The target is a Nudix hydrolase domain-containing protein from Bacteroidota.

Target sequence: MATGKITIGNVCFLIDKNKNEILFLERFFEPMKDLFTGVGGKTNFDEDIHTSCLREINEETGLNAKNLKLKGIIKTILSGHDSSWILFIYTSSEFYGKQIDCPEGKLHWVGINDVEKLNLIGFIREIMPFVLNEDSIIEGTITHDLTGTVLSKKIIEIQ

Starting minibinder: MISALARRFLRGLDHMFFDIAAHMILDELGVSPDGDDEDDEEIEAIKSGPNAELVRRLRYILRNENSMTSRERREARRSLREFVRANQ

Structures and outcomes alike come from computer prediction, with nothing measured in a lab.

Binder G12, in a loop, only grazes target F29 and E104. Does G12W leave predicted binding unchanged?

Result: No, predicted binding drops sharply, and the starting design remains the reference, the design to beat. The variant cannot be placed on the target with confidence. Perhaps the loop needs glycine's flexibility or lacks room for tryptophan.

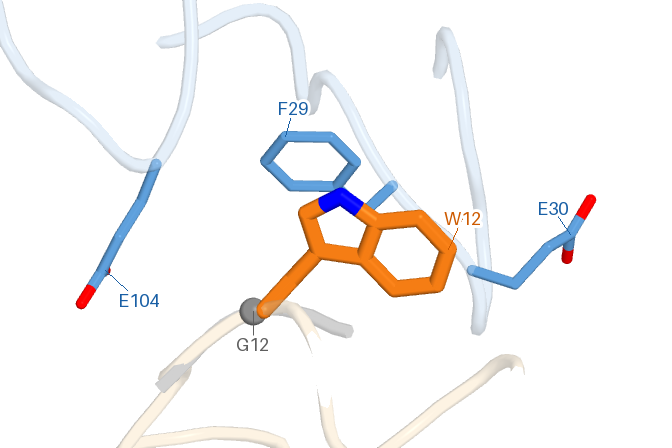
G12W near target F29, E30 and E104, with the old side chain gray, the new one orange and target residues blue. Each close-up shows one of several predicted models, with close polar atoms joined by dashes; the text goes by what most predictions agree on, which may be fewer bonds.

Binder L62, in helix 4, hydrogen-bonds through its backbone to target K5. Does L62Y bring stronger predicted binding than the reference?

Result: Yes, stronger binding is predicted, and L62Y joins the reference. Tyrosine keeps that bond, rests against K5 and hydrogen-bonds to the backbone of target D82. Binder D19 gains a hydrogen bond to target S83 but loses its salt bridge to target K42. The ring's longer reach probably helps.

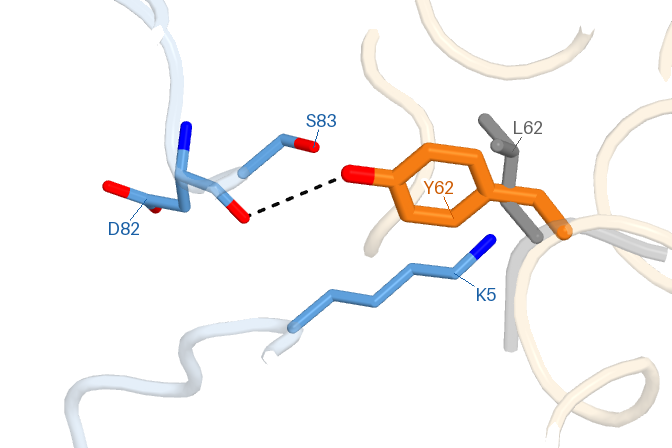
L62Y with target K5, D82 and S83.

Binder F9, in helix 1, lies against target E30 and P31. Does F9Y reduce predicted affinity?

Result: No, predicted affinity increases, and F9Y is carried forward. The ring keeps the same partners, so its own contacts do not explain the gain. New packing elsewhere, including binder R8 against target E30 and binder H15 against target K42, may contribute.

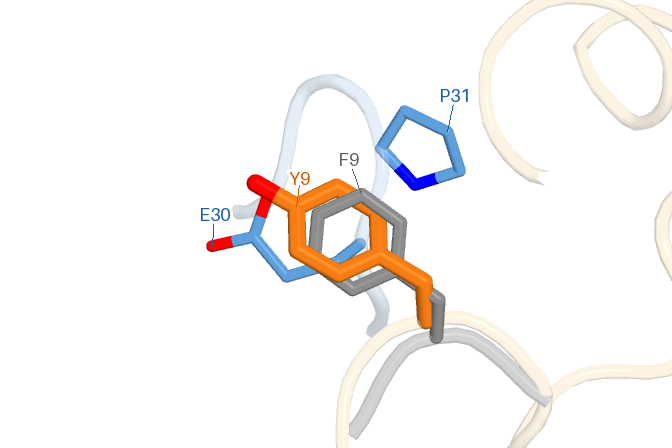
F9Y with target E30 and P31.

Binder Y9 now covers target E30 and P31. How does Y9D compare with the reference in predicted affinity?

Result: It is predicted to fall short. Aspartate touches target F29 instead, and binder R8 loses its salt bridge to E30. A short acid is probably a poor substitute for a ring beside a proline and another acid.

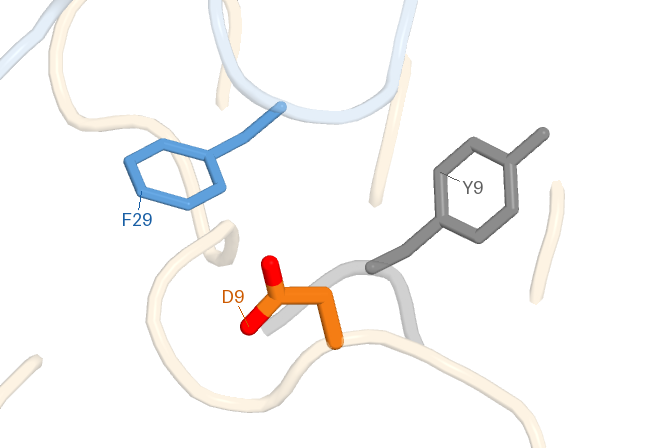
Y9D near target F29, with the old binder laid onto the new pose.

Binder F17 reaches from a loop to target R27, P31, M32, I121 and F123. Is complex formation favoured or disfavoured by F17L?

Result: Disfavoured, in the prediction. Leucine keeps the first three partners but loses I121 and F123, suggesting that it is too small to fill this largely hydrophobic site.

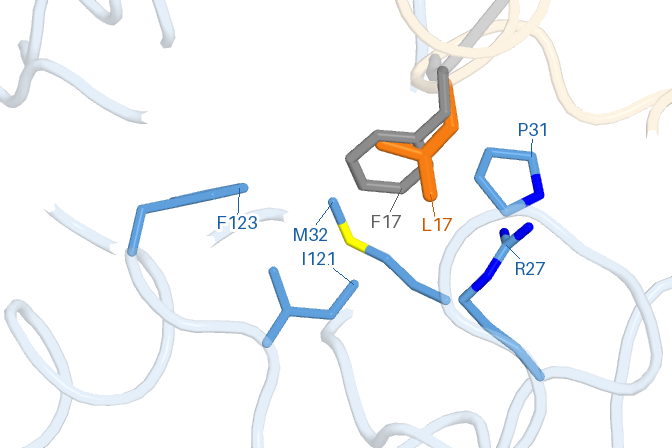
F17L among target R27, P31, M32, I121 and F123.

Binder R73, in helix 5, leans on target K42, hydrogen-bonds to target N44 and sits near the like charge of target R55. Does R73G leave predicted binding unchanged?

Result: No, predicted binding goes down. Glycine makes no lasting contact with the target. The lost interactions probably outweigh any relief from repulsion, and glycine may also loosen the helix.

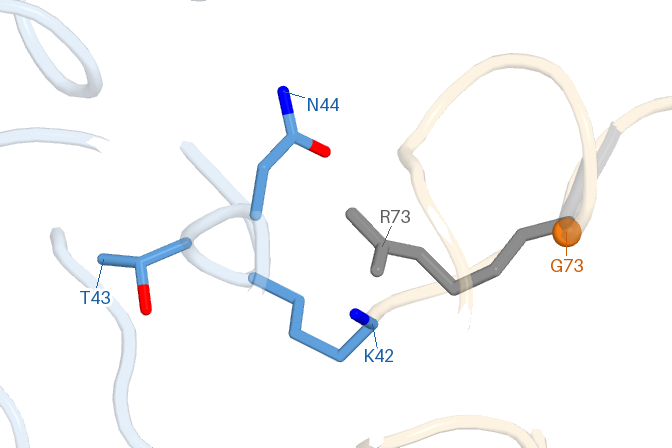
R73G with target K42, T43 and N44.

Binder D19, in helix 2, lies against target K5 and S83, forming a salt bridge with the first and a hydrogen bond with the second. Does D19N strengthen predicted binding?

Result: No, predicted binding weakens greatly. Asparagine loses both interactions and merely brushes target T7 and W85. Since the two side chains are similar in size, the negative charge is probably what matters.

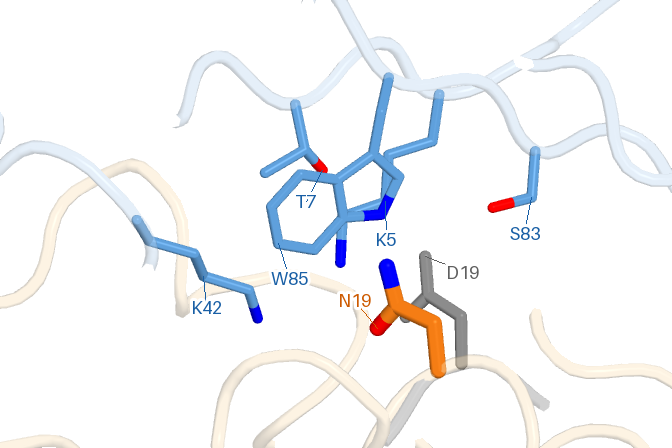
D19N with target K5, T7, K42, S83 and W85.

Binder M16, in a loop, rests on target W85. Does M16L reduce predicted affinity?

Result: Yes, predicted affinity decreases. Leucine still meets W85 and adds target G41, while binder H15 loses contact with target K42. The contacts offer no clear explanation, though a branched side chain may fit less comfortably here.

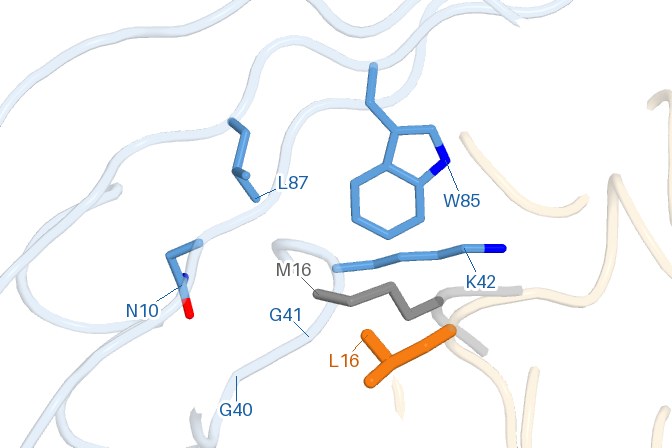
M16L near target G40, G41, K42 and W85.

Binder R74, in helix 5, forms a salt bridge with target E59. How does R74A compare with the reference in predicted affinity?

Result: The two predictions match closely, and the reference keeps R74. Alanine has no steady partner on the target, so that salt bridge apparently contributes little.

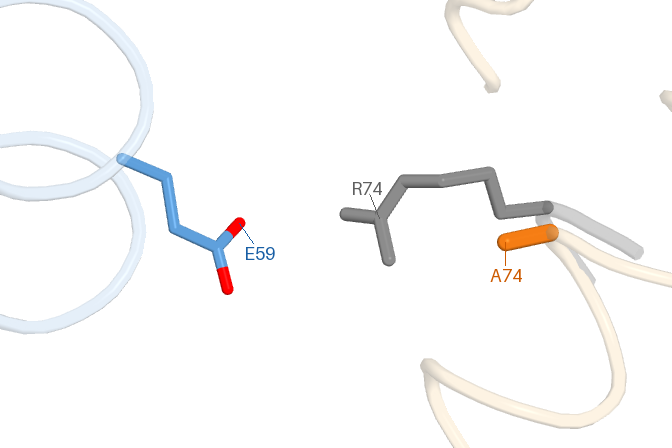
R74A with target E59.

Binder D14, in a loop, forms a salt bridge with target R27. Is complex formation favoured or disfavoured by D14E?

Result: It is predicted to be strongly disfavoured. Glutamate loses the bridge and sits near the like charge of target E104, while binder F17 loses target F123. The charge is the same, but one extra carbon seems to put it in the wrong place.

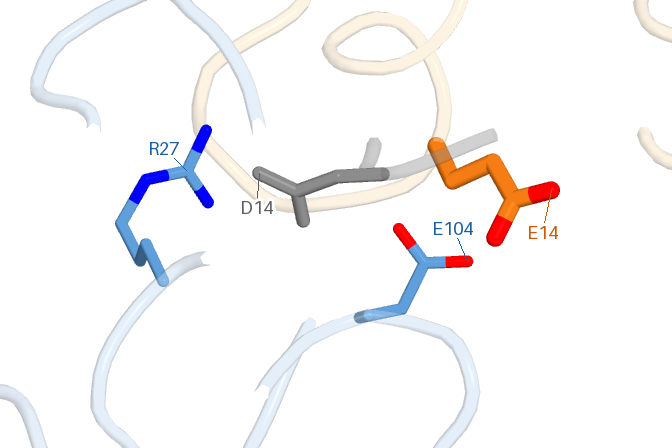
D14E with target R27 and E104.

Binder I20, in helix 2, nestles against target P31, L78 and L146. Does I20E leave predicted binding unchanged?

Result: No, predicted binding goes up, and I20E enters the reference. Glutamate still touches L78 and L146. Binder H23 gains a hydrogen bond to the backbone of target H81, while binder Y62 loses its bond to target D82. These contacts do not readily explain why an acid helps among hydrophobic neighbours.

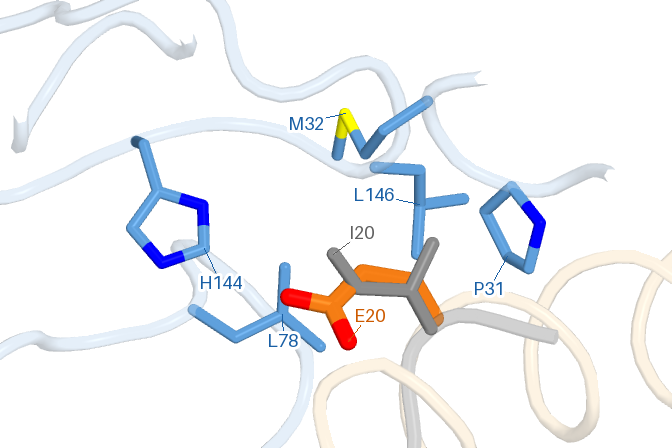
I20E with target P31, M32, L78, H144 and L146.

Binder D14 still pairs with target R27 and now touches target E104 despite their like charges. Does D14S bring stronger predicted binding than the reference?

Result: No, predicted binding is far weaker. Serine hydrogen-bonds to R27 but cannot form a salt bridge. Together with D14E, this trial suggests that the site needs both aspartate's charge and its length.

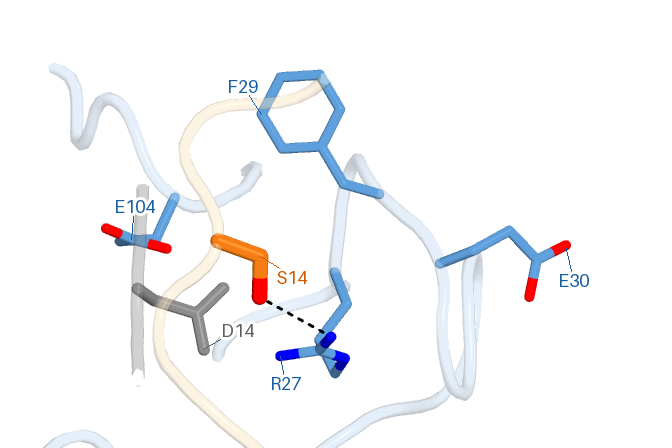
D14S with target R27, F29, E30 and E104.

Binder M16 continues to rest on target W85. Does M16R reduce predicted affinity?

Result: No, predicted affinity holds about steady, and the reference keeps methionine. Arginine lies along target G40, G41 and W85 and hydrogen-bonds to the backbone of target G38. It also approaches target R27, where repulsion may cancel those gains.

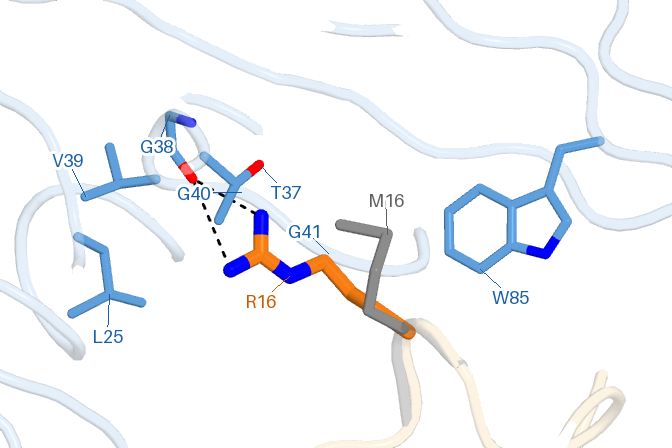
M16R near target G38, G40, G41 and W85.

Binder R73, still near target R55, touches target K42 and hydrogen-bonds to that residue's backbone and to target N44. How does R73H compare with the reference in predicted affinity?

Result: It falls short in the prediction. Histidine holds no steady contact with the target, and binder H23 and D27 lose their hydrogen bonds to target H81. Like glycine, histidine probably lacks the reach this position needs.

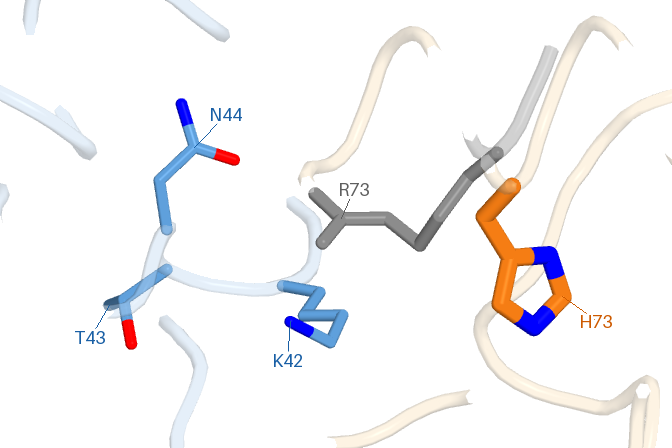
R73H with target K42, T43 and N44.

Binder R8, in helix 1, forms a salt bridge with target E30. Is complex formation favoured or disfavoured by R8P?

Result: Heavily disfavoured, as modelled. Proline scarcely reaches E30, and binder Y9, L13 and H15 lose contacts with target P31, E104 and K42, respectively. Besides removing the bridge, proline probably distorts the helix and the loop that follows.

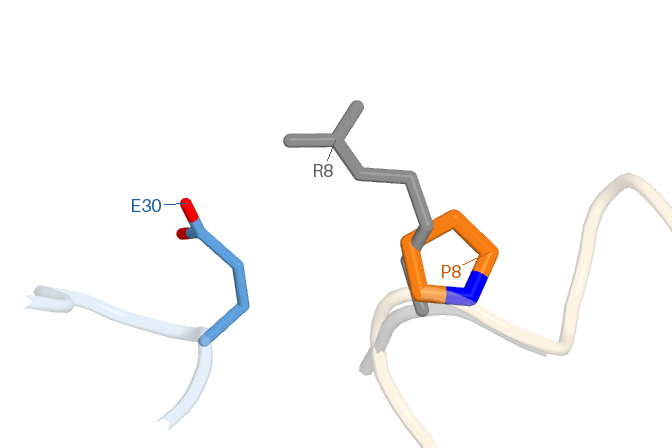
R8P with target E30.

Binder M16 touches target W85, while binder L26 in helix 2 and N64 in helix 4 have no lasting target contact. Does M16R+L26F+N64E leave predicted binding unchanged?

Result: No, predicted binding goes up, and all three replacements join the reference. R16 again bonds to the backbone of target G38 and lies along target G40, G41 and W85, this time without the close approach to target R27. Binder F26 and E64 find no steady partners. M16R alone made little difference, so one or both of the others seem to matter, perhaps indirectly, but no single replacement can take the credit.

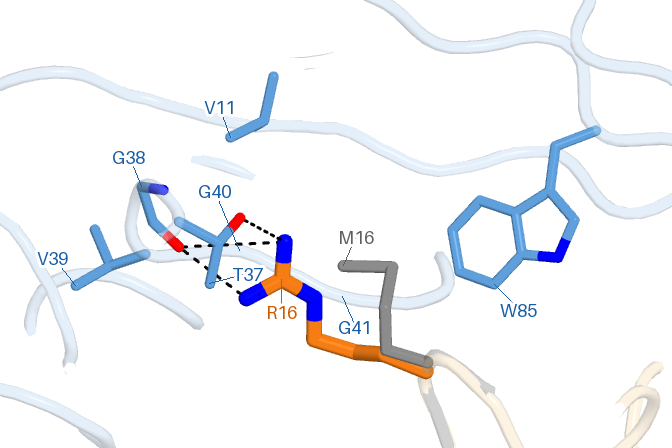
M16R, as part of M16R+L26F+N64E, near target G38, G40, G41 and W85.

The best design overall carries F9Y+M16R+I20E+L26F+L62Y+N64E. It is predicted to bind far better than the starting design, and its interface is modelled with confidence.

Final sequence: MISALARRYLRGLDHRFFDEAAHMIFDELGVSPDGDDEDDEEIEAIKSGPNAELVRRLRYIYREENSMTSRERREARRSLREFVRANQ

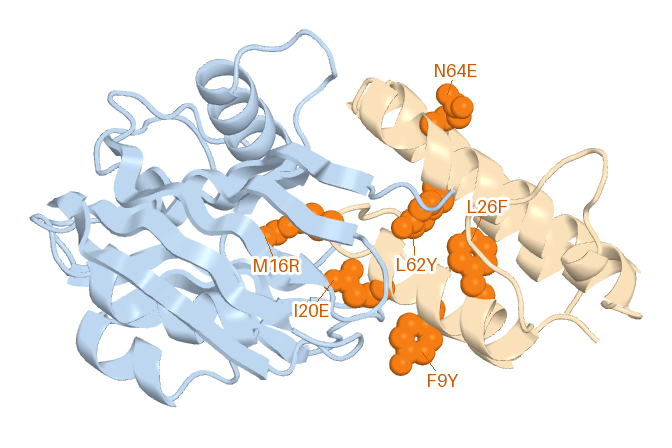
The whole final complex, with the target pale blue, the binder pale orange and side chains that differ from the start as orange spheres.

What, then, does this target want from a binder? The predictions favour two precisely placed aspartates: binder D14 facing target R27, and binder D19 facing target K5 and S83. They favour aromatic rings, with binder F17 reaching target I121 and F123, binder Y9 over target E30 and P31, and binder Y62 against target K5. They also favour long arginines, with binder R8 paired to target E30 and binder R73 reaching the target stretch from K42 to N44.

At binder position 20, glutamate is preferred to isoleucine, for unclear reasons. Position 16 accepts unbranched methionine or arginine beside target W85, with arginine coming out ahead only alongside L26F+N64E. The salt bridge from binder R74 appears dispensable.

The predictions argue against tryptophan at binder position 12, proline at 8, aspartate at 9, leucine at 16 or 17, and shorter side chains at 73. They also warn against neutralising D14 or D19, or lengthening D14: even replacements as conservative as D19N and D14E carry large predicted costs.